Client: Which surface of the target does this antibody cover?

Consultant: A mostly helical patch, with the adjoining loop residues, on a DUF739 family protein from Peptoniphilaceae. Every structure and binding outcome we discuss is computed, and none is measured.

Client: Here is the target, which may be one domain of the protein: MEVSYNKLKGLMAEKGFTIRSLSKNTGIPVSTLSNKLNGLTEFKTSEILKISYILGISDVTEYFFTVKVRDIERIAK

The starting antibody Fv is: VH: QVQLVQSGAEVKKPGASVKVSCKAFGYTFTSYTIHWVRQAPGQGLEWVGWINPVIDITNYAQKFQGRVTMTRDTSISTAYMELSRLRSDDTAVYYCARSRIKDLPFDIWGQGTMVTVSS VL: DIQMTQSPSSVSASVGDRVTIACRASESINKYVNWYQQRPGKAPQLLIYAASNLQSGVPSRFSGSGSGTDFTLTINSLQPEDFATYYCQQDNSDPDTFGGGTKLEIK

Structure prediction before any mutation:
């Protein structure tokens, strides 16, 4: 089951954050953020907390645990 | 008015430690990262590291790893840099500067703290 | 670490002159270069950020340009208050690194 980070990327853009500036505010390396935002690896709890604080996220599920539409359709079958 | 005010000059012997403070005025301390930059007499600027103002996260330049510790006290809007095992080539003016969170330049600098290490 | 090579290390110029200071990164840093002015005995002050954006309150005779590895700071019509040392800085990635500085002296 794949997680969608489109909403998280949208929030980053809305708040004026790039991967670079998020990295410099959270201490998470740019390559790590890029890989995780592209679904290559999963966010650690500590990373979710740091990102959530910087971006003002209160609903962690909405931004970090949203299942891709194609996976939802497969589950429903 | 927005400013960073640093602690006064220090004279230290080799092997000692120094702790420099940087107090923020006129802005929300937790909205900016604090960076530390030093300048040896007659020389250029050298980045030491940064500290996140809310989450106790730091990043240090490799040459200072193991000798520098950056801390902060959000209740008094103050950042600290401690440098241990001082040697004569640590003699420098130490600046704190705030980094704008989204585009990152150092828009406000402290006045600097001269640290002199002499035997 | 990204090295920033700044040239010249010093320049003598007269009021009214145009001065160009160069900064070269050891690898591509996009537009993520800032320029600072430092007067003797004072803290640095931000002039230009993200290669070409003029900081609020900085005179329009200052401009910046470049992308990738090659960047310039240009001062048009030099004024007496512009005699200082200038530093480029990359903030593309940690550790932040500075150029060696350019001392601008009165001729």
């Amino acid at each position: 089951m794949e997680v969608s980070y489109n909403k998280l990327k949208g929030l980053m853009a809305e708040k004026g954050f790039t991967i670079r500036s998020l990295s410099k505010n959270t201490g998470i390396p740019v390559s790590t953020l890029s890989n995780k935002l592209n679904g290559l690896t999963e966010f650690k709890t500590s990373e979710i907390l740091k990102i959530s604080y910087i971006l003002g996220i209160s609903d962690v599920t909405e931004y970090f645990f949203t299942v891709k539409v194609r996976d939802i359709e497969r589950i429903a079958k | 008015q927005v400013q960073l005010v640093q602690s006064g000059a220090e004279v230290k012997k080799p092997g000692a430690s120094v702790k420099v403070s940087c107090k923020a005025f006129g802005y929300t301390f937790t909205s900016y990262t604090i960076h530390w930059v030093r300048q040896a007499p007659g020389q250029g600027l050298e980045w030491v590291g940064w500290i996140n103002p809310v989450i106790d996260i730091t990043n240090y330049a490799q040459k200072f790893q193991g000798r520098v510790t950056m801390t902060r006290d959000t209740s008094i809007s103050t950042a600290y840099m401690e440098l241990s095992r001082l040697r004569s080539d640590d003699t420098a003016v130490y600046y704190c500067a705030r980094s704008r969170i989204k585009d990152l330049p150092f828009d406000i600098w402290g006045q600097g703290t001269m640290v002199t290490v002499s035997s | 670490d990204i090295q920033m090579t700044q040239s010249p290390s010093s320049v003598s110029a007269s009021v009214g002159d145009r001065v160009t200071i160069a900064c070269r990164a050891s690898e591509s840093i996009n537009k993520y270069v800032n320029w600072y002015q430092q007067r003797p005995g004072k803290a640095p002050q931000l002039l230009i950020y993200a290669a070409s954006n003029l900081q609020s309150g900085v005179p329009s005779r200052f401009s910046g340009s470049g992308s990738g590895t090659d960047f310039t700071l240009t001062i048009n019509s030099l004024q007496p208050e512009d005699f200082a040392t200038y530093y480029c800085q990359q903030d593309n990635s940690d550790p932040d690194t500075f150029g060696g500085g350019t001392k601008l002296e009165i001729k």

Numbering runs sequentially along each chain, with antibody residues marked VH or VL. What happens with VH L104->E / VL Y32->R?

Consultant: VH L104, in CDR-H3, rests against target R20, S21 and K24, while VL Y32, in CDR-L1, lies against R20. The modelled interaction gets far weaker than in the starting design. The mutant has no reliable placement, so its contacts are unknown. Lost nonpolar packing and an arginine facing target R20 could both hurt, but their effects cannot be separated.

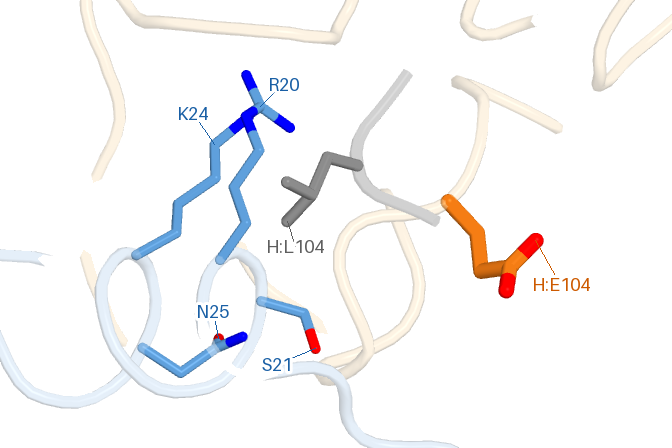
VH L104->E beside target R20, S21, K24 and N25, with the old side chain gray, the new one orange and the target residues blue. In every panel, a dashed line is a polar contact in that particular model; the discussion ignores those that don't recur across predictions.

Client: What about VL D96->Q on the starting design?

Consultant: VL D96, in CDR-L3, forms a salt bridge with target K24. This mutant comes out behind in the prediction, and its binding position is uncertain. Glutamine can hydrogen-bond but carries no charge, which suggests that the negative charge beside K24 matters.

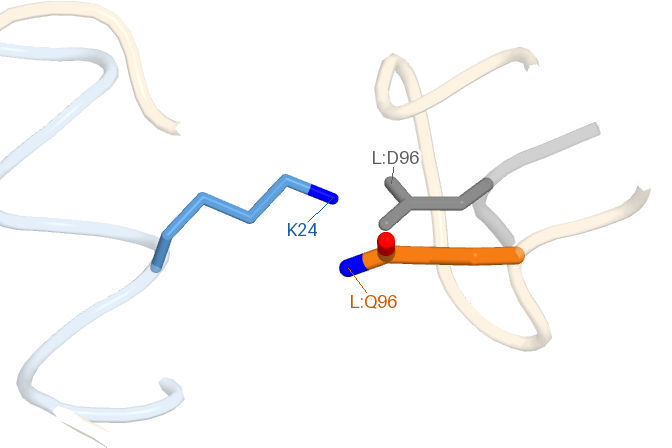
VL D96->Q beside target K24.

Client: How does VH I101->R fare?

Consultant: VH I101, in CDR-H3, touches target F17. The modelled interaction gets stronger, making this the best design so far. Arginine keeps the F17 contact and adds a backbone hydrogen bond with target N25, while VL D94 gains packing against target K24. The long arginine stem probably stands in for isoleucine while letting the loop settle against N25.

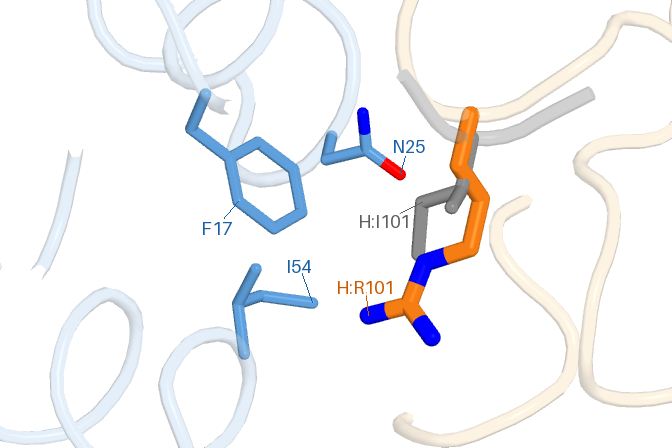
VH I101->R with target F17, N25 and I54.

Client: Keeping that arginine, what does VL Y32->Q do?

Consultant: The tyrosine lies against target R20, and replacing it weakens the modelled interaction. Glutamine still touches R20, and VL N92 gains a hydrogen bond to it. However, R20 loses its contact with VH L104 and its backbone hydrogen bond with VL D91. The flat ring may hold that arginine where its other partners can reach it.

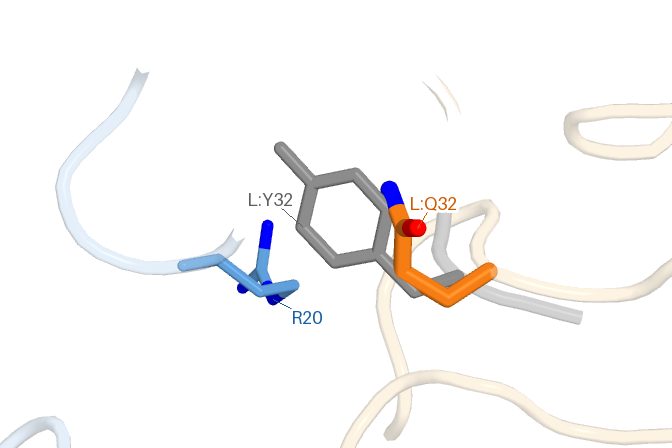
VL Y32->Q beside target R20.

Client: And VH L104->W?

Consultant: The leucine spans target R20, S21 and K24. Tryptophan falls behind the best design so far in the prediction. Despite its size it touches only K24, and VL D94 loses its packing on that lysine. A rigid double ring seems to fit this helix surface less well than leucine does.

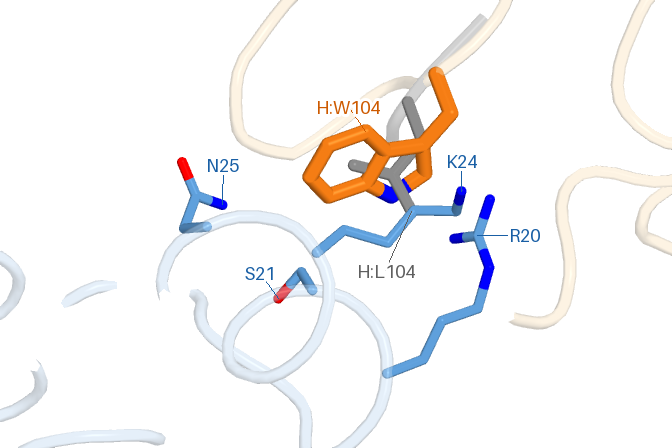
VH L104->W with target R20, S21, K24 and N25.

Client: What comes of VH I57->V?

Consultant: In the best design so far, this CDR-H2 isoleucine contacts target T26 and K50. Valine comes out ahead in the prediction and is carried forward. It keeps only the K50 contact. Elsewhere, VL D91 gains a backbone hydrogen bond with target K24, while VL D94 loses its packing there. The smaller side chain may let the antibody sit a little differently, since the local contacts alone do not explain the gain.

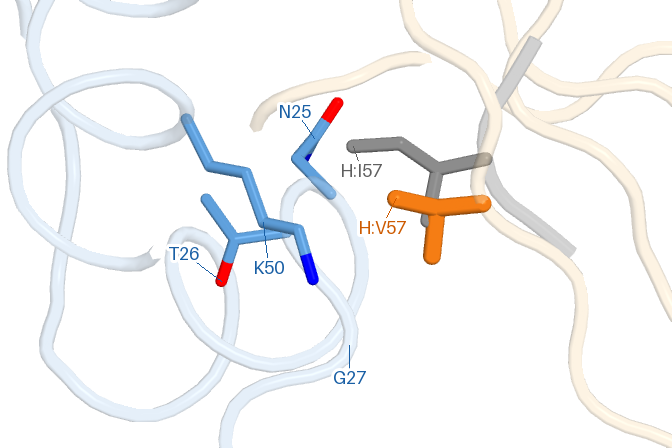
VH I57->V with target N25, T26, G27 and K50.

Client: How about VL N92->I?

Consultant: VL N92, in CDR-L3, only grazes target R20 and K24. The prediction is essentially unchanged, so asparagine stays. Isoleucine is just as marginal a neighbor, probably too far out to bury much of its nonpolar surface.

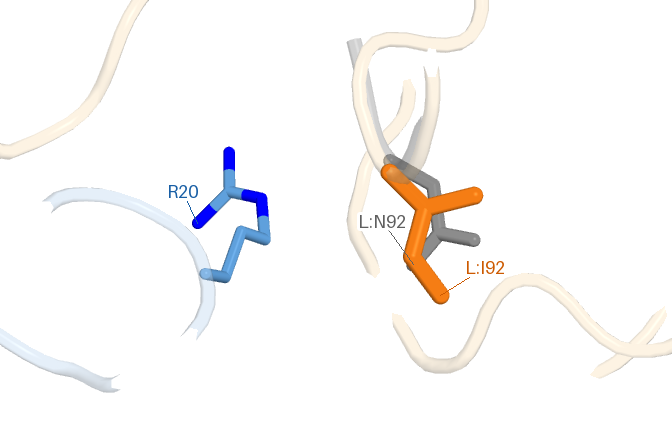
VL N92->I near target R20.

Client: What does VH K102->P / VL N92->D give?

Consultant: VH K102, in CDR-H3, lies along target K15, G16 and F17 and hydrogen-bonds to the K15 backbone. VL N92 sits at the fringe of target R20 and K24. The pair comes out far behind in the prediction, with no dependable arrangement of the complex. Proline restricts the backbone and might distort CDR-H3, although the aspartate could also contribute.

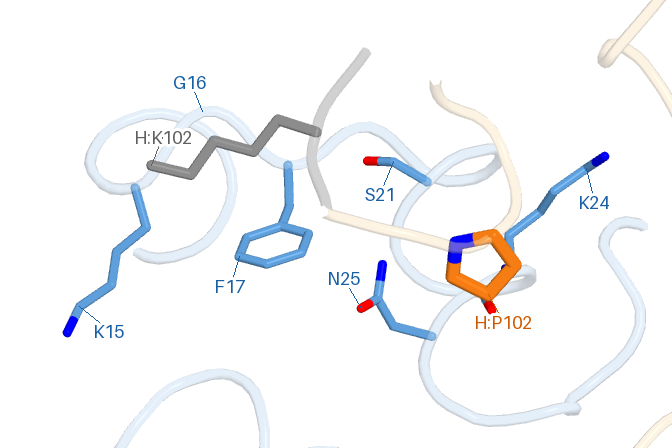
VH K102->P, laid onto the earlier design's pose, with target K15, G16, F17, S21, K24 and N25.

Client: And the replacement VH N52->S?

Consultant: VH N52, in CDR-H2, hydrogen-bonds to the backbone of target N25. With serine, the modelled interaction becomes much weaker. The bond disappears and serine scarcely reaches N25. Both side chains are polar, so the likely difference is reach: a backbone partner has little freedom to move toward a shorter residue.

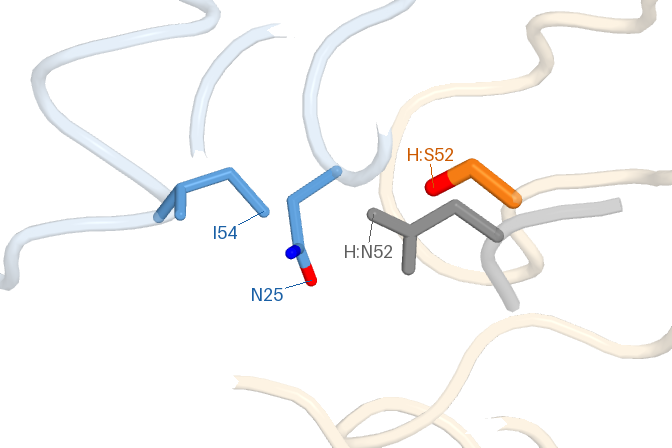
VH N52->S with target N25 and I54.

Client: What happens with VH K102->I?

Consultant: That lysine runs along target K15, G16 and F17, bonding to the K15 backbone. Isoleucine strengthens the modelled interaction, and this mutant becomes the best design so far. It gives up K15 but still covers G16 and F17, and VL D94 regains its packing against target K24. A compact nonpolar group plausibly suits the glycine and phenylalanine, and removing a positive charge near a basic surface may also help.

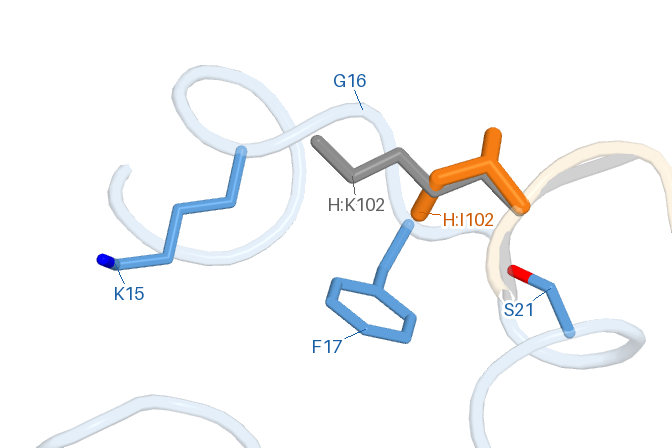
VH K102->I with target K15, G16, F17 and S21.

Client: From there, what about VH I55->L / VH I102->W?

Consultant: VH I55, in CDR-H2, nestles against target K50, Y53 and I54, while VH I102 covers target G16 and F17. The prediction puts this mutant far behind. Leucine keeps the old neighbors and adds target T26. Tryptophan also keeps its site's contacts and hydrogen-bonds to the target K15 backbone, while VH R101 loses its packing on target N25. These contacts do not readily explain so large a drop. Either new shape might strain the fit.

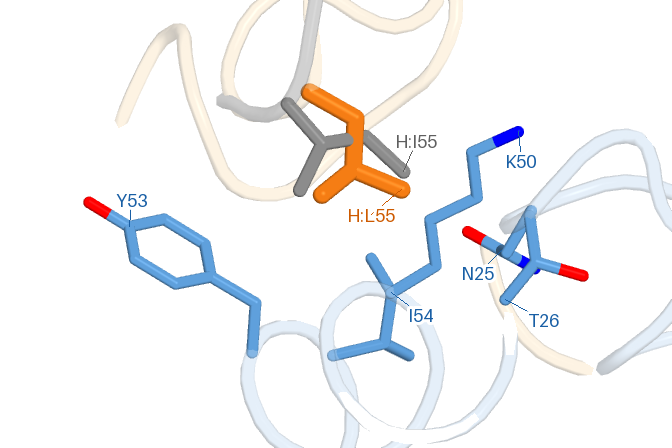
VH I55->L with target N25, T26, K50, Y53 and I54.

Client: How does VH I55->Y compare with the best design so far?

Consultant: Again the isoleucine starts against target K50, Y53 and I54. The modelled interaction gets weaker. Tyrosine touches target L49, K50 and Y53 and hydrogen-bonds to the L49 backbone, but no longer meets I54. The added bond apparently fails to make up for the close nonpolar fit of isoleucine.

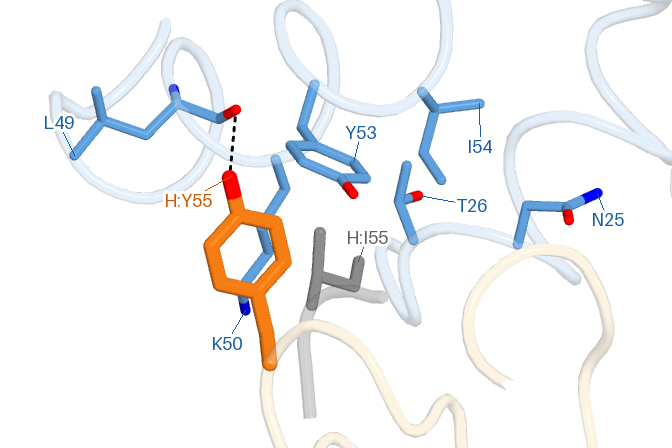
VH I55->Y with target N25, T26, L49, K50, Y53 and I54.

Client: What is the effect of VL D94->W?

Consultant: VL D94, in CDR-L3, both leans on target K24 and forms a salt bridge with it. The mutant comes out about level in the prediction, so aspartate remains. Tryptophan lies against K24, and VH W50 trades its K24 contact for target N25. Packing along the lysine may offset the lost salt bridge, particularly with VL D96 still supplying a negative charge.

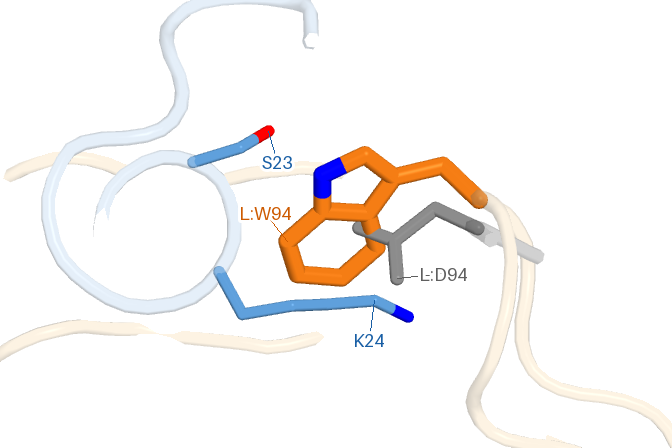
VL D94->W with target S23 and K24.

Client: And VH V54->L / VH R101->W?

Consultant: VH V54, in CDR-H2, touches target Y53. VH R101 rests on target F17 and N25, with a backbone hydrogen bond to N25. Together the replacements make the modelled interaction stronger, and both are kept. Leucine reaches target I54 as well as Y53. Tryptophan preserves the arginine's contacts and adds packing on I54 and a further hydrogen bond to N25. VH T33 also bonds to N25, although VH L104 loses target R20 and VL D94 loses its packing on target K24. Fuller coverage around N25 and I54 probably outweighs those losses, but neither replacement can be credited alone.

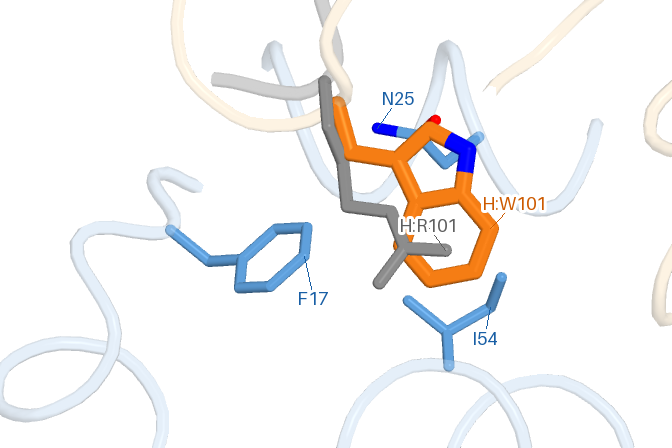
VH R101->W with target F17, N25 and I54.

Client: With those in place, what does VH I55->R / VH W101->Y do?

Consultant: VH I55 sits against target K50, Y53 and I54, and VH W101 covers target F17, N25 and I54 while hydrogen-bonding to N25. The modelled interaction gets far weaker, and no trustworthy pose emerges. Arginine would bring a positive charge near K50, and tyrosine may not reproduce the tryptophan's packing and bonding. Either or both could be responsible.

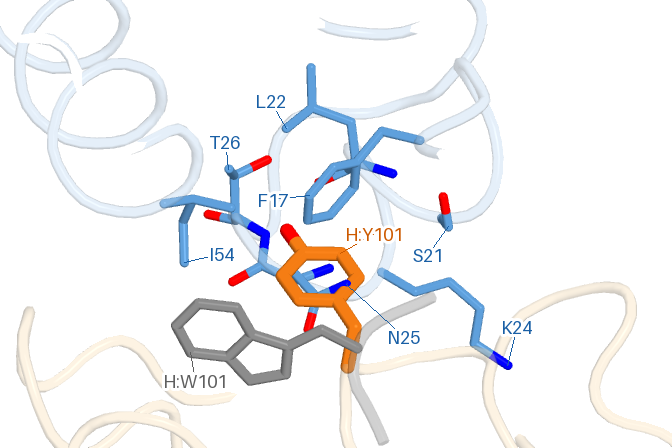
VH W101->Y, laid onto the earlier design's pose, with target residues including F17, N25 and I54.

Client: Which design is best overall?

Consultant: The one carrying VH V54->L / VH I57->V / VH I101->W / VH K102->I, with VL unchanged. It comes out far ahead of the start in the prediction, and its interface is modelled with confidence.

Its sequence is: VH: QVQLVQSGAEVKKPGASVKVSCKAFGYTFTSYTIHWVRQAPGQGLEWVGWINPLIDVTNYAQKFQGRVTMTRDTSISTAYMELSRLRSDDTAVYYCARSRWIDLPFDIWGQGTMVTVSS VL: DIQMTQSPSSVSASVGDRVTIACRASESINKYVNWYQQRPGKAPQLLIYAASNLQSGVPSRFSGSGSGTDFTLTINSLQPEDFATYYCQQDNSDPDTFGGGTKLEIK

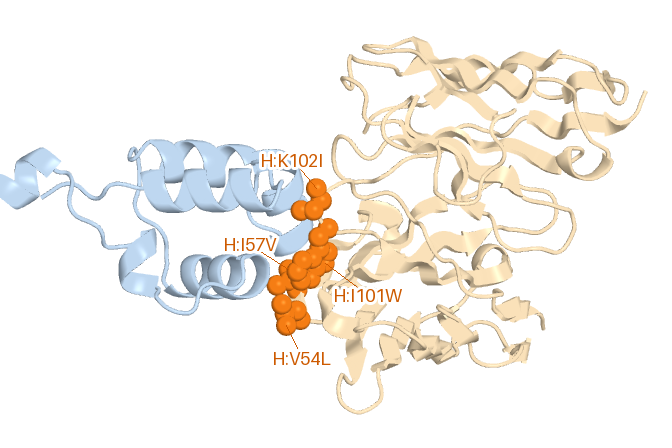
The whole final complex, with the target pale blue, the binder pale orange and the side chains that differ from the start as orange spheres.

Client: So what does this target want from a binder?

Consultant: The predictions favor well-fitted nonpolar side chains over target G16, F17, Y53 and I54 and alongside K50. That means isoleucine at VH 55 and VH 102, valine at VH 57, and leucine at VH 54 together with tryptophan at VH 101. They also favor hydrogen bonds to target N25, notably from VH N52, with VH T33 and VH W101 joining in.

The basic residues of the target call for both acids and packing. In the models, R20 pairs with VL D91 and lies against the ring of VL Y32. K24 pairs with VL D94 and VL D96 and is flanked by VH W50 and VH L104. The charge at VL 96 appears important, whereas VL 94 tolerates tryptophan and the peripheral VL 92 tolerates isoleucine.

The predictions argue against shortening VH N52 to serine, putting glutamine at VL 32 or VL 96, and placing large rings at VH 55 or VH 104. Proline at VH 102 and new positive charges facing target R20 or K50 are also suspect, though that evidence comes only from paired replacements. An added hydrogen bond is no guarantee of stronger predicted binding when the surrounding fit suffers.